# Side-chain preferences at the surface of an Agarivorans DUF600 protein

A tryptophan, preceded by three prolines, ends the chain of the target, a DUF600 family protein from unclassified Agarivorans. The starting design, an 87-residue minibinder, met this tail with its first helix and laid its third across acidic strands, a loop and a histidine-bearing helix. All structures and outcomes here were computed, and none was tested experimentally.

Target sequence: MDQNSVELLQKIFEIIDSDLSSKGFDYLRFEYSCLRWDGLGMKECSLTFHDDEGLHEDCSIEDHKIHFLFDDLHREMKDRGEDWKSCFIIFEQGKVKTRFGYEENPPPW

Starting design: NALLRSLRKLLKELDGEELEEFFEMLREAFRETFENVMKAIRENPESPEQVITLIQFYFIRNMRRIRKKLKRIVKKKKKKRGKGRRR

Here is the predicted structure of the unmutated complex.
């Protein structure tokens, strides 16, 4: 993965971390997903995280710039031949992992 | 876990009064989405792509809030039935 894509992912992580911290959450694990349906012009992103009180599903990020960053990430990677349809950013045990899926996503409905 | 699919399932469990409440929440979601998009446009240079992204971002966020409210309404109904009835 090139340096520009790494920097975009770092900015995305910072937005997620800042959002959760500003809301008073001390998370142990999170998963942020970004699903694309480019033929439909659609995108669906969601956040799930765990803290000491349990599982928090279907959370939203307040800062809209996270979506712009994912659009930039997709464009950067597509220009290099990696037209991913899904991206998962996973924080667990103090580490951040990123997974990309290249198969079309099931319909959003 | 698709937002629309889960909303459809929840709406089937609402009575007429609760459904009217949902439509009021939906109307407010459209209003809030418009307001948030216009505020965001003032902060950034905009392209048609960016405007579409903003609309999707705020509308989905508002629809998630509606889904959370509907989940609470349905959960309360099931708890009331499950606590039962008194003789």
């Amino acid at each position: 993965m090139d340096q520009n894509s790494v920097e975009l992912l770092q900015k995305i992580f910072e937005i997620i971390d800042s959002d959760l911290s500003s809301k008073g959450f001390d998370y142990l694990r999170f998963e942020y997903s970004c699903l694309r349906w480019d033929g439909l012009g659609m995108k669906e992103c969601s956040l799930t995280f765990h803290d000491d009180e349990g599982l928090h599903e279907d959370c939203s990020i307040e800062d809209h710039k996270i979506h712009f960053l994912f659009d930039d990430l997709h464009r950067e990677m597509k220009d290099r031949g990696e037209d991913w349809k899904s991206c998962f950013i996973i924080f667990e045990q103090g580490k951040v992992k990123t997974r990309f899926g290249y198969e079309e996503n099931p319909p959003p409905w | 876990n698709a937002l629309l699919r889960s909303l459809r399932k929840l709406l089937k469990e609402l009575d007429g009064e609760e459904l009217e409440e949902f439509f009021e929440m939906l109307r407010e979601a459209f209003r809030e989405t418009f307001e948030n998009v216009m505020k965001a446009i003032r902060e950034n240079p905009e392209s048609p792509e960016q405007v579409i992204t903003l609309i999707q971002f705020y509308f989905i966020r508002n629809m998630r809030r509606i889904r959370k409210k509907l989940k609470r309404i349905v959960k309360k109904k099931k708890k009331k039935r499950g606590k039962g009835r008194r003789r």

Each trial altered the working design, the best so far, and was compared with it. Replacements always refer to the binder.

## The tail and the acidic patch

The first trial, Arg5Lys with Arg67Tyr, was predicted to be a large regression. Arg5, in helix 1, had rested against target Trp109, while Arg67, in helix 3, had formed a salt bridge with target Asp58. Tyrosine cannot supply that charge, but the variant could not be placed reliably, leaving the cause uncertain.

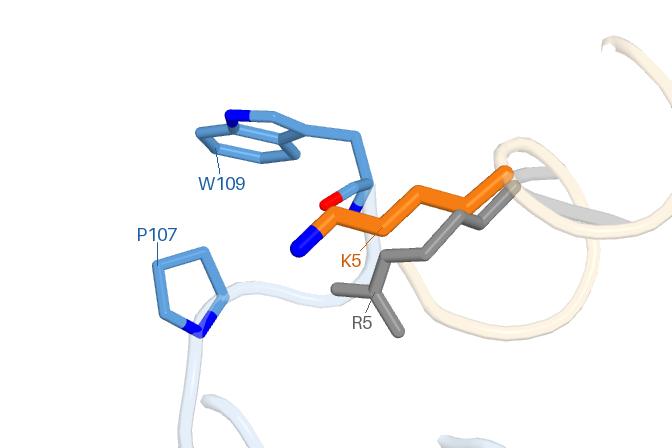
Arg5Lys laid onto the earlier pose near target Pro107 and Trp109, with the old side chain gray, the new orange and target residues blue. Only one of the repeated predictions is pictured each time, with dashes for its possible hydrogen bonds; the text counts only contacts that most of the models share.

The Arg61Ala and Lys68Arg variant was modelled as a weaker binder. Alanine gave up Arg61's contact with target Ser60 and its salt bridge to Glu62. Further along helix 3, Arg68 gained a hydrogen bond to the backbone of target Asp58, apparently too little to compensate.

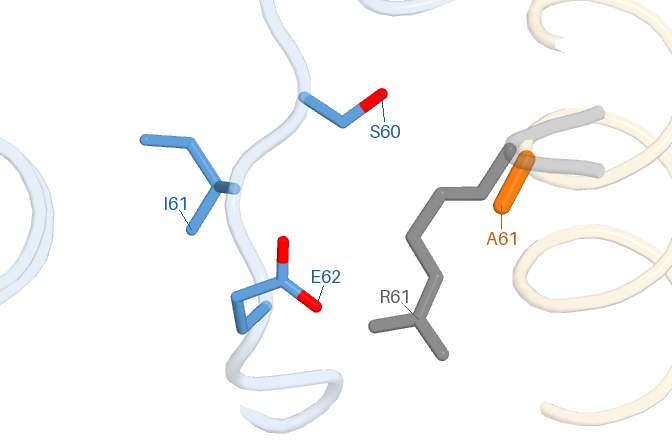
Arg61Ala beside target Ser60, Ile61 and Glu62.

Predicted binding strength for Arg5Phe, Tyr58His and Arg64His together was far lower, and no dependable pose emerged. Binder Tyr58 had hydrogen-bonded to target His64. Binder Arg64 had paired with target Glu44, bonded to the Cys45 backbone and touched Ser46 and Asp58, a span that the shorter, mostly neutral histidine would probably struggle to cover.

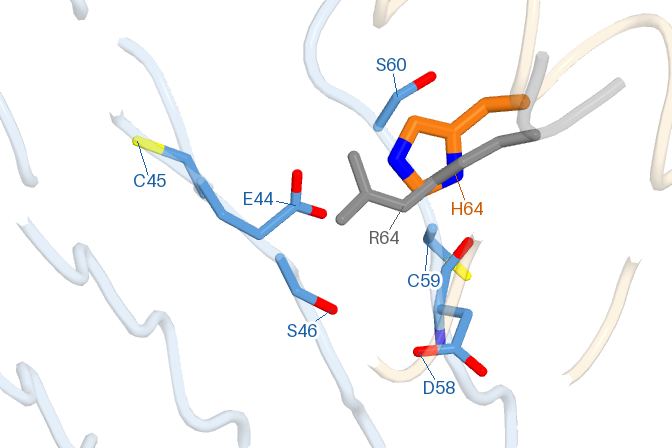
Arg64His among target Glu44, Cys45, Ser46 and Asp58.

## The target helix and its flanks

Arg5Ala with Phe57Val brought a large loss in predicted affinity. The ring of Phe57, in helix 3, had lain against target Glu62, Asp63, His64 and His67. Shrinking it and Arg5 plausibly stripped surface from both patches, though the complex was too uncertain to show this.

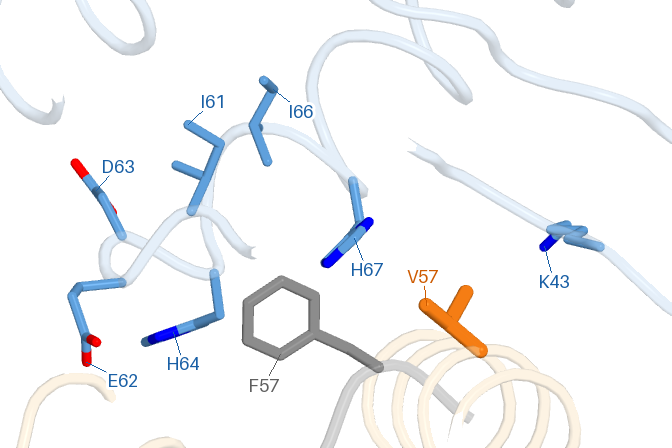
Phe57Val near target Glu62, Asp63, His64 and His67.

Thr53Asp, Tyr58Thr and Arg61Ser, all in helix 3, sent predicted binding sharply downward, with no trustworthy pose. Thr53 had touched target His67 and Phe68 and hydrogen-bonded to Asp71, which an aspartate might repel. The other replacements removed the side chains that had reached target His64 and Glu62.

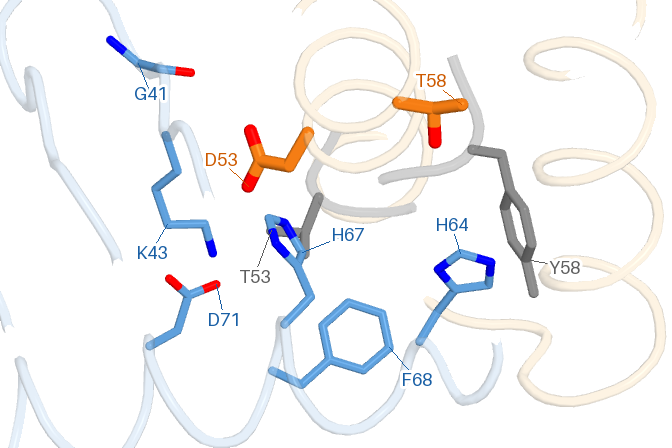
Thr53Asp and Tyr58Thr near target His64, His67, Phe68 and Asp71.

Thr53Asn with Phe57Ser was also a large predicted regression, and its placement was unresolved. Asparagine avoided a negative charge beside target Asp71, but serine could hardly replace an aromatic ring against the target's histidines. Either change may have been responsible.

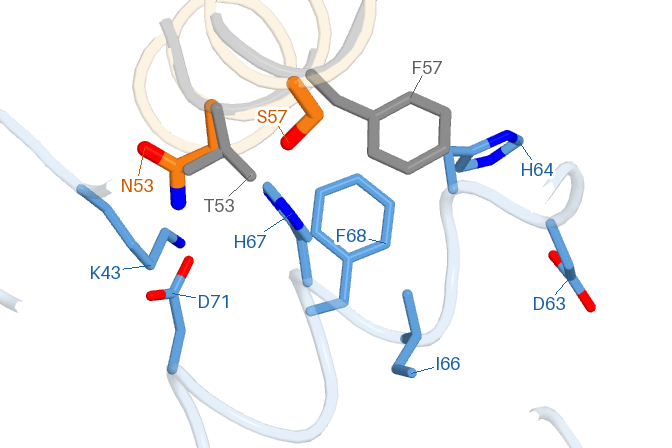
Phe57Ser and Thr53Asn laid onto the earlier pose near target His64, His67 and Asp71.

## The strands and the interface rim

Combining Ile52Lys, Gln56Ser and Arg64Lys in helix 3 gave a seemingly weaker binder in the model. Lys52 only grazed target Gly41, and Ser56 lost glutamine's hydrogen bond to that residue's backbone. Lys64 kept the bond to target Cys45 and paired with Asp58, but released Glu44 and Ser46, suggesting that charge alone could not replace arginine's broad guanidinium group.

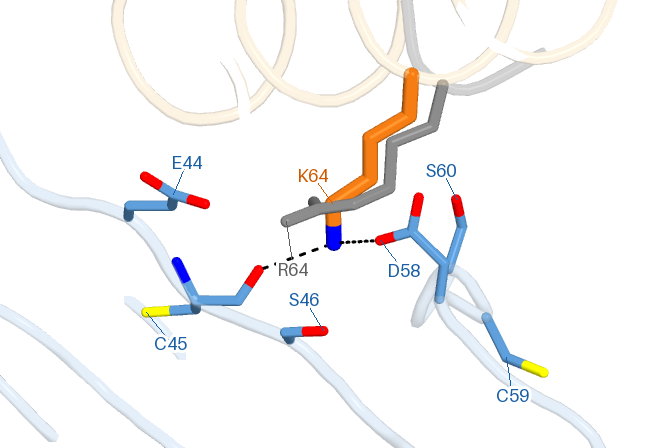
Arg64Lys beside target Glu44, Cys45, Ser46 and Asp58.

Computed binding strength was lower for Leu4Ala with Glu43Asp. Leu4 in helix 1 had brushed target Pro108, and Glu43 in helix 2 had brushed target His64. Neither shorter side chain kept a lasting contact, although such marginal losses explained the result poorly.

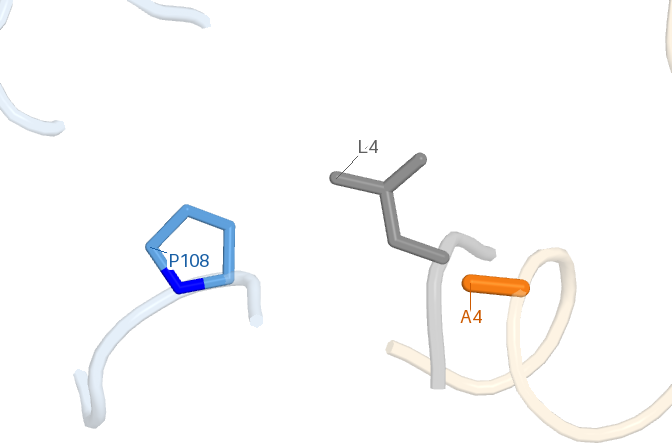
Leu4Ala near target Pro108.

Leu3Val with Thr53Ser produced a gain in predicted affinity and became the working design. Val3's backbone hydrogen-bonded to target Glu44, which leucine had only skimmed. Ser53 kept the contacts with target Asp71 and Phe68, added a hydrogen bond to Lys43, and bonded to His67 through its own backbone. Binder Gln56 and Phe57 also reached target Met42 and Ile61, respectively. Dropping threonine's methyl group may have let the helix settle closer, but neither replacement was tested alone.

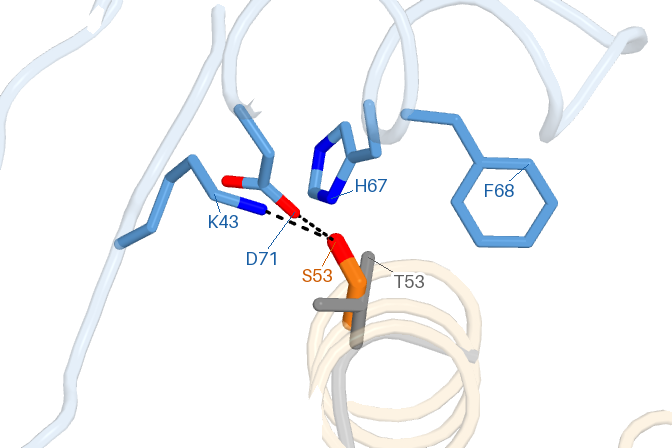
Thr53Ser among target Lys43, His67, Phe68 and Asp71.

With Arg8Phe, Ser53Gln and Gln56Asp, predicted binding fell steeply and no credible pose remained. Phenylalanine could not reproduce Arg8's hydrogen bond from helix 1 to the backbone of target Trp109. Glutamine may have crowded the serine's niche, while aspartate could not donate Gln56's hydrogen bond to target Gly41.

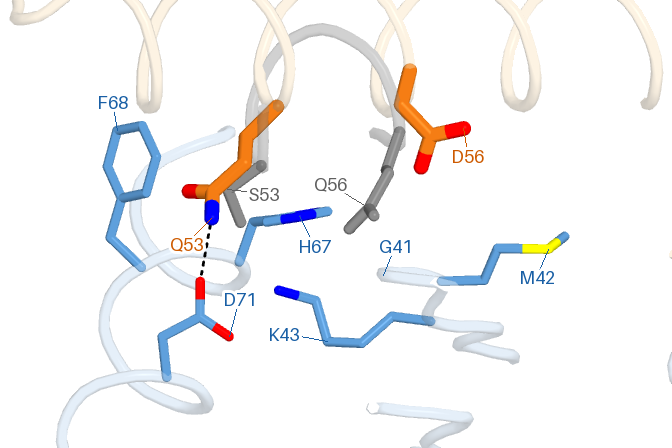
Ser53Gln and Gln56Asp near target Gly41, Lys43, His67 and Asp71.

## The proline tail and the target histidines

Leu4Asn with Ala40Lys was a large regression in predicted binding. Both made closer contacts than their predecessors: Asn4 hydrogen-bonded to the backbone of target Pro108, and Lys40, in helix 2, leaned on target His64. However, binder Arg5 lost its hold on target Pro107 and Trp109, and binder Tyr58 its bond to target His64. The new contacts apparently came at the expense of more useful ones.

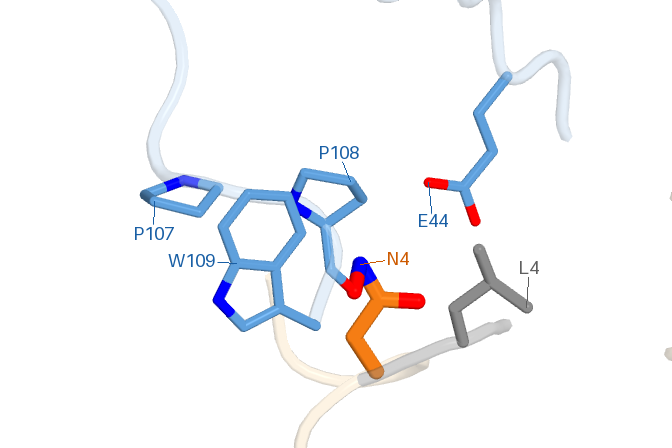
Leu4Asn near target Pro107, Pro108 and Trp109, with the old binder laid onto the new pose.

The Arg5Met and Ala40Leu variant was modelled as a much weaker binder. Methionine still lay against target Trp109 but, lacking a side-chain donor, lost the hydrogen bond to the Pro107 backbone. Leu40 met target His64, yet the binder shifted, Phe57 left target Ile61 and Glu62, and Tyr58 again lost its bond. Nonpolar contact alone seemed insufficient to hold the pose.

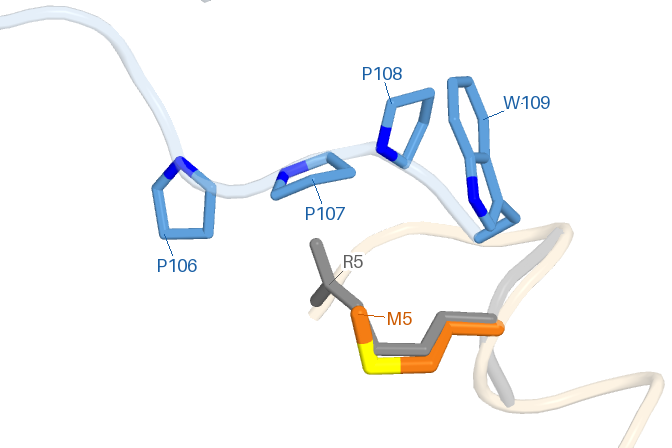
Arg5Met beside target Pro107, Pro108 and Trp109.

## The acidic loop and the face of the target helix

Predicted binding strength was far lower for Arg61Trp with Arg64Asn, which found no convincing placement. Both replacements neutralised arginines that had paired with target Glu62 and Glu44, probably leaving this acidic surface without adequate counter-charge.

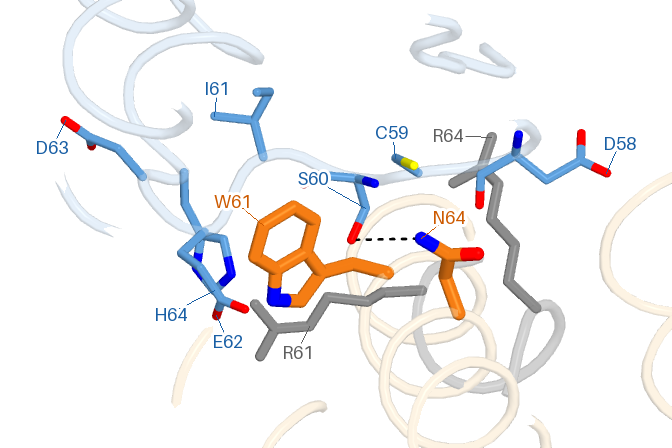
Arg64Asn and Arg61Trp near target Asp58, Ser60 and Glu62.

Arg5Lys with Phe57Tyr caused a large loss of predicted affinity and left the pose undetermined. Lysine offers less flat surface to target Trp109, and tyrosine's hydroxyl might fit poorly in the site lined by target Ile61 and His67. Because Arg5Lys had already featured in a similar loss, tyrosine could not be singled out.

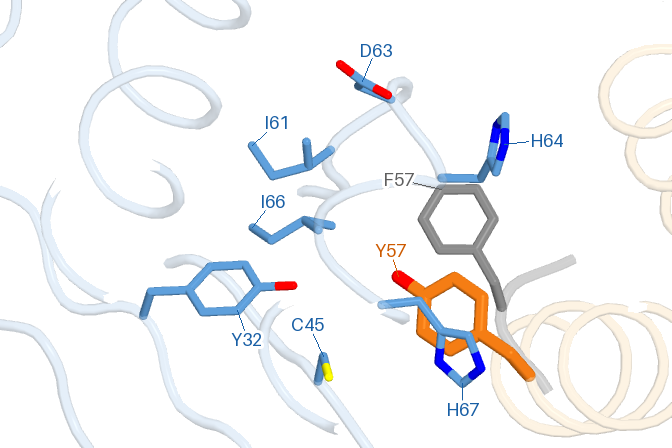
Phe57Tyr near target Ile61, Asp63, His64 and His67.

Ala40Gln with Gln50Arg moved predicted binding upward, and both were carried forward. Arg50, in helix 3, kept glutamine's contact with target Phe68, bonded to its backbone and formed a salt bridge with Asp72, despite the like charge of target Arg75 nearby. Gln40 settled against target His64, as lysine and leucine had in poorer variants, so the arginine was the likelier, though unproven, contributor. Binder Tyr58 lost its contacts with target His64, and Ser53 its backbone bond to target His67, which suggested that neither interaction was essential.

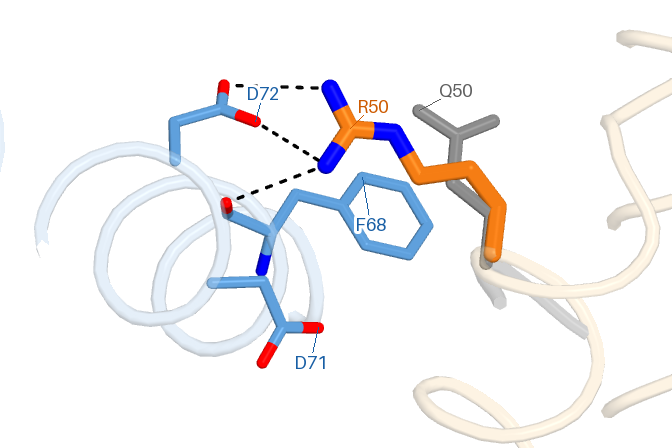
Gln50Arg beside target Phe68, Asp71 and Asp72.

Arg50Val with Arg64Glu was a large predicted regression, without a reliable pose. Valine could not form the salt bridge to target Asp72, and glutamate put a negative charge where target Glu44 and Asp58 would be expected to repel it.

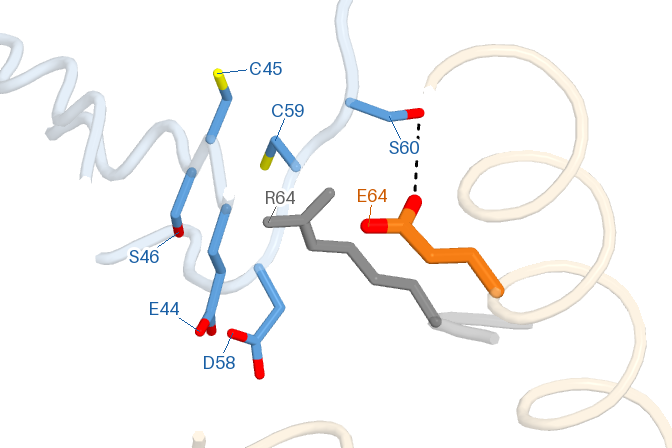
Arg64Glu near target Glu44, Ser46 and Asp58.

## The binder's amino terminus and periphery

The Asn1Phe, Glu32Arg and Lys71Arg variant was modelled as a stronger binder and became the working design. Terminal Phe1, like asparagine, only skirted target Glu44, while positions 32 and 71, in helices 2 and 3, had no lasting target contact before or after. Elsewhere, binder Arg64 gained a salt bridge and hydrogen bond with target Asp58, Ser53 recovered its bond to target His67, and Val3 lost its packing against target Glu44. Any effect was presumably indirect, since the replaced residues' own contacts did not explain it.

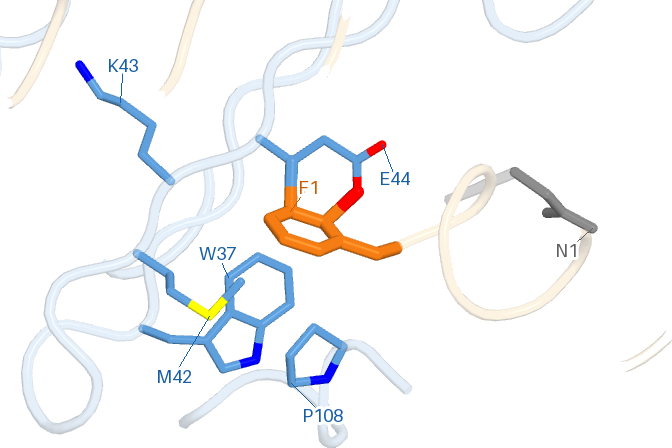
Asn1Phe near target Trp37, Glu44 and Pro108, with the old binder laid onto the new pose.

Predicted binding strength for Ala2Leu, Lys9Glu and Lys68Arg was about level with the working design, which was retained. Leu2, in helix 1, reached target Trp37, where alanine had only grazed Glu44, but Ser53 lost its backbone bond to target His67, perhaps offsetting the gain. Positions 9 and 68 held no stable target contact with either side chain.

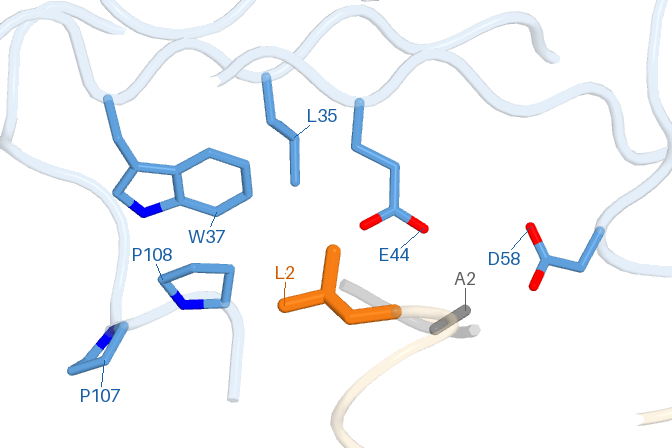
Ala2Leu near target Trp37 and Glu44.

## What the target favors

The best design carried Asn1Phe, Leu3Val, Glu32Arg, Ala40Gln, Gln50Arg, Thr53Ser and Lys71Arg. It was predicted to bind far better than the starting design, through a confidently modelled interface.

Final design: FAVLRSLRKLLKELDGEELEEFFEMLREAFRRTFENVMKQIRENPESPERVISLIQFYFIRNMRRIRKKLRRIVKKKKKKRGKGRRR

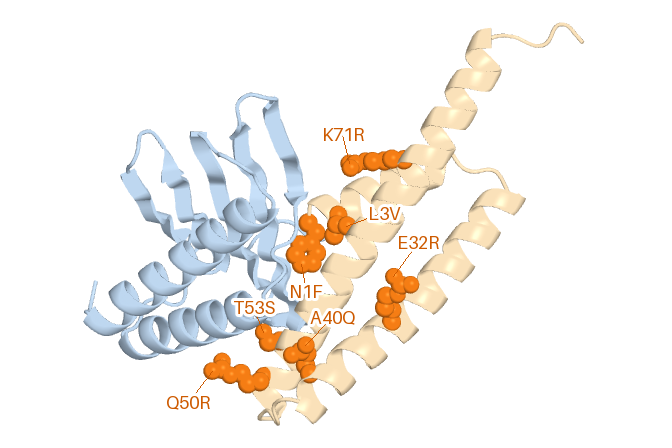
The final complex, with the target pale blue, the binder pale orange and side chains that differ from the start as orange spheres.

Because replacements always came in groups, the preferences at single positions remain inferences. The predictions favored arginines along helix 3, matched to the target's acids: Arg50 to Asp72, Arg61 to Glu62, Arg64 to Glu44 and Asp58, and Arg67 to Asp58. Between these, they favored Phe57 against the target's 61–64 stretch and His67, a small hydroxyl at position 53 between target Lys43 and Asp71, and Gln56 as a donor to the target's Gly41 backbone. Binder Leu54, never varied, covered target His64 and Phe68, with Gln40 also touching that histidine. At the target's tail, they favored Arg5, which both rested on Trp109 and bonded to the Pro107 backbone.

The predictions argued against neutralising or reversing the charges facing the acidic patch, exchanging Arg5 or Arg64 even for lysine, shrinking Phe57, and placing a larger or acidic residue at position 53. New contacts at the rim brought no predicted benefit when they came with a loss of hold on these central sites.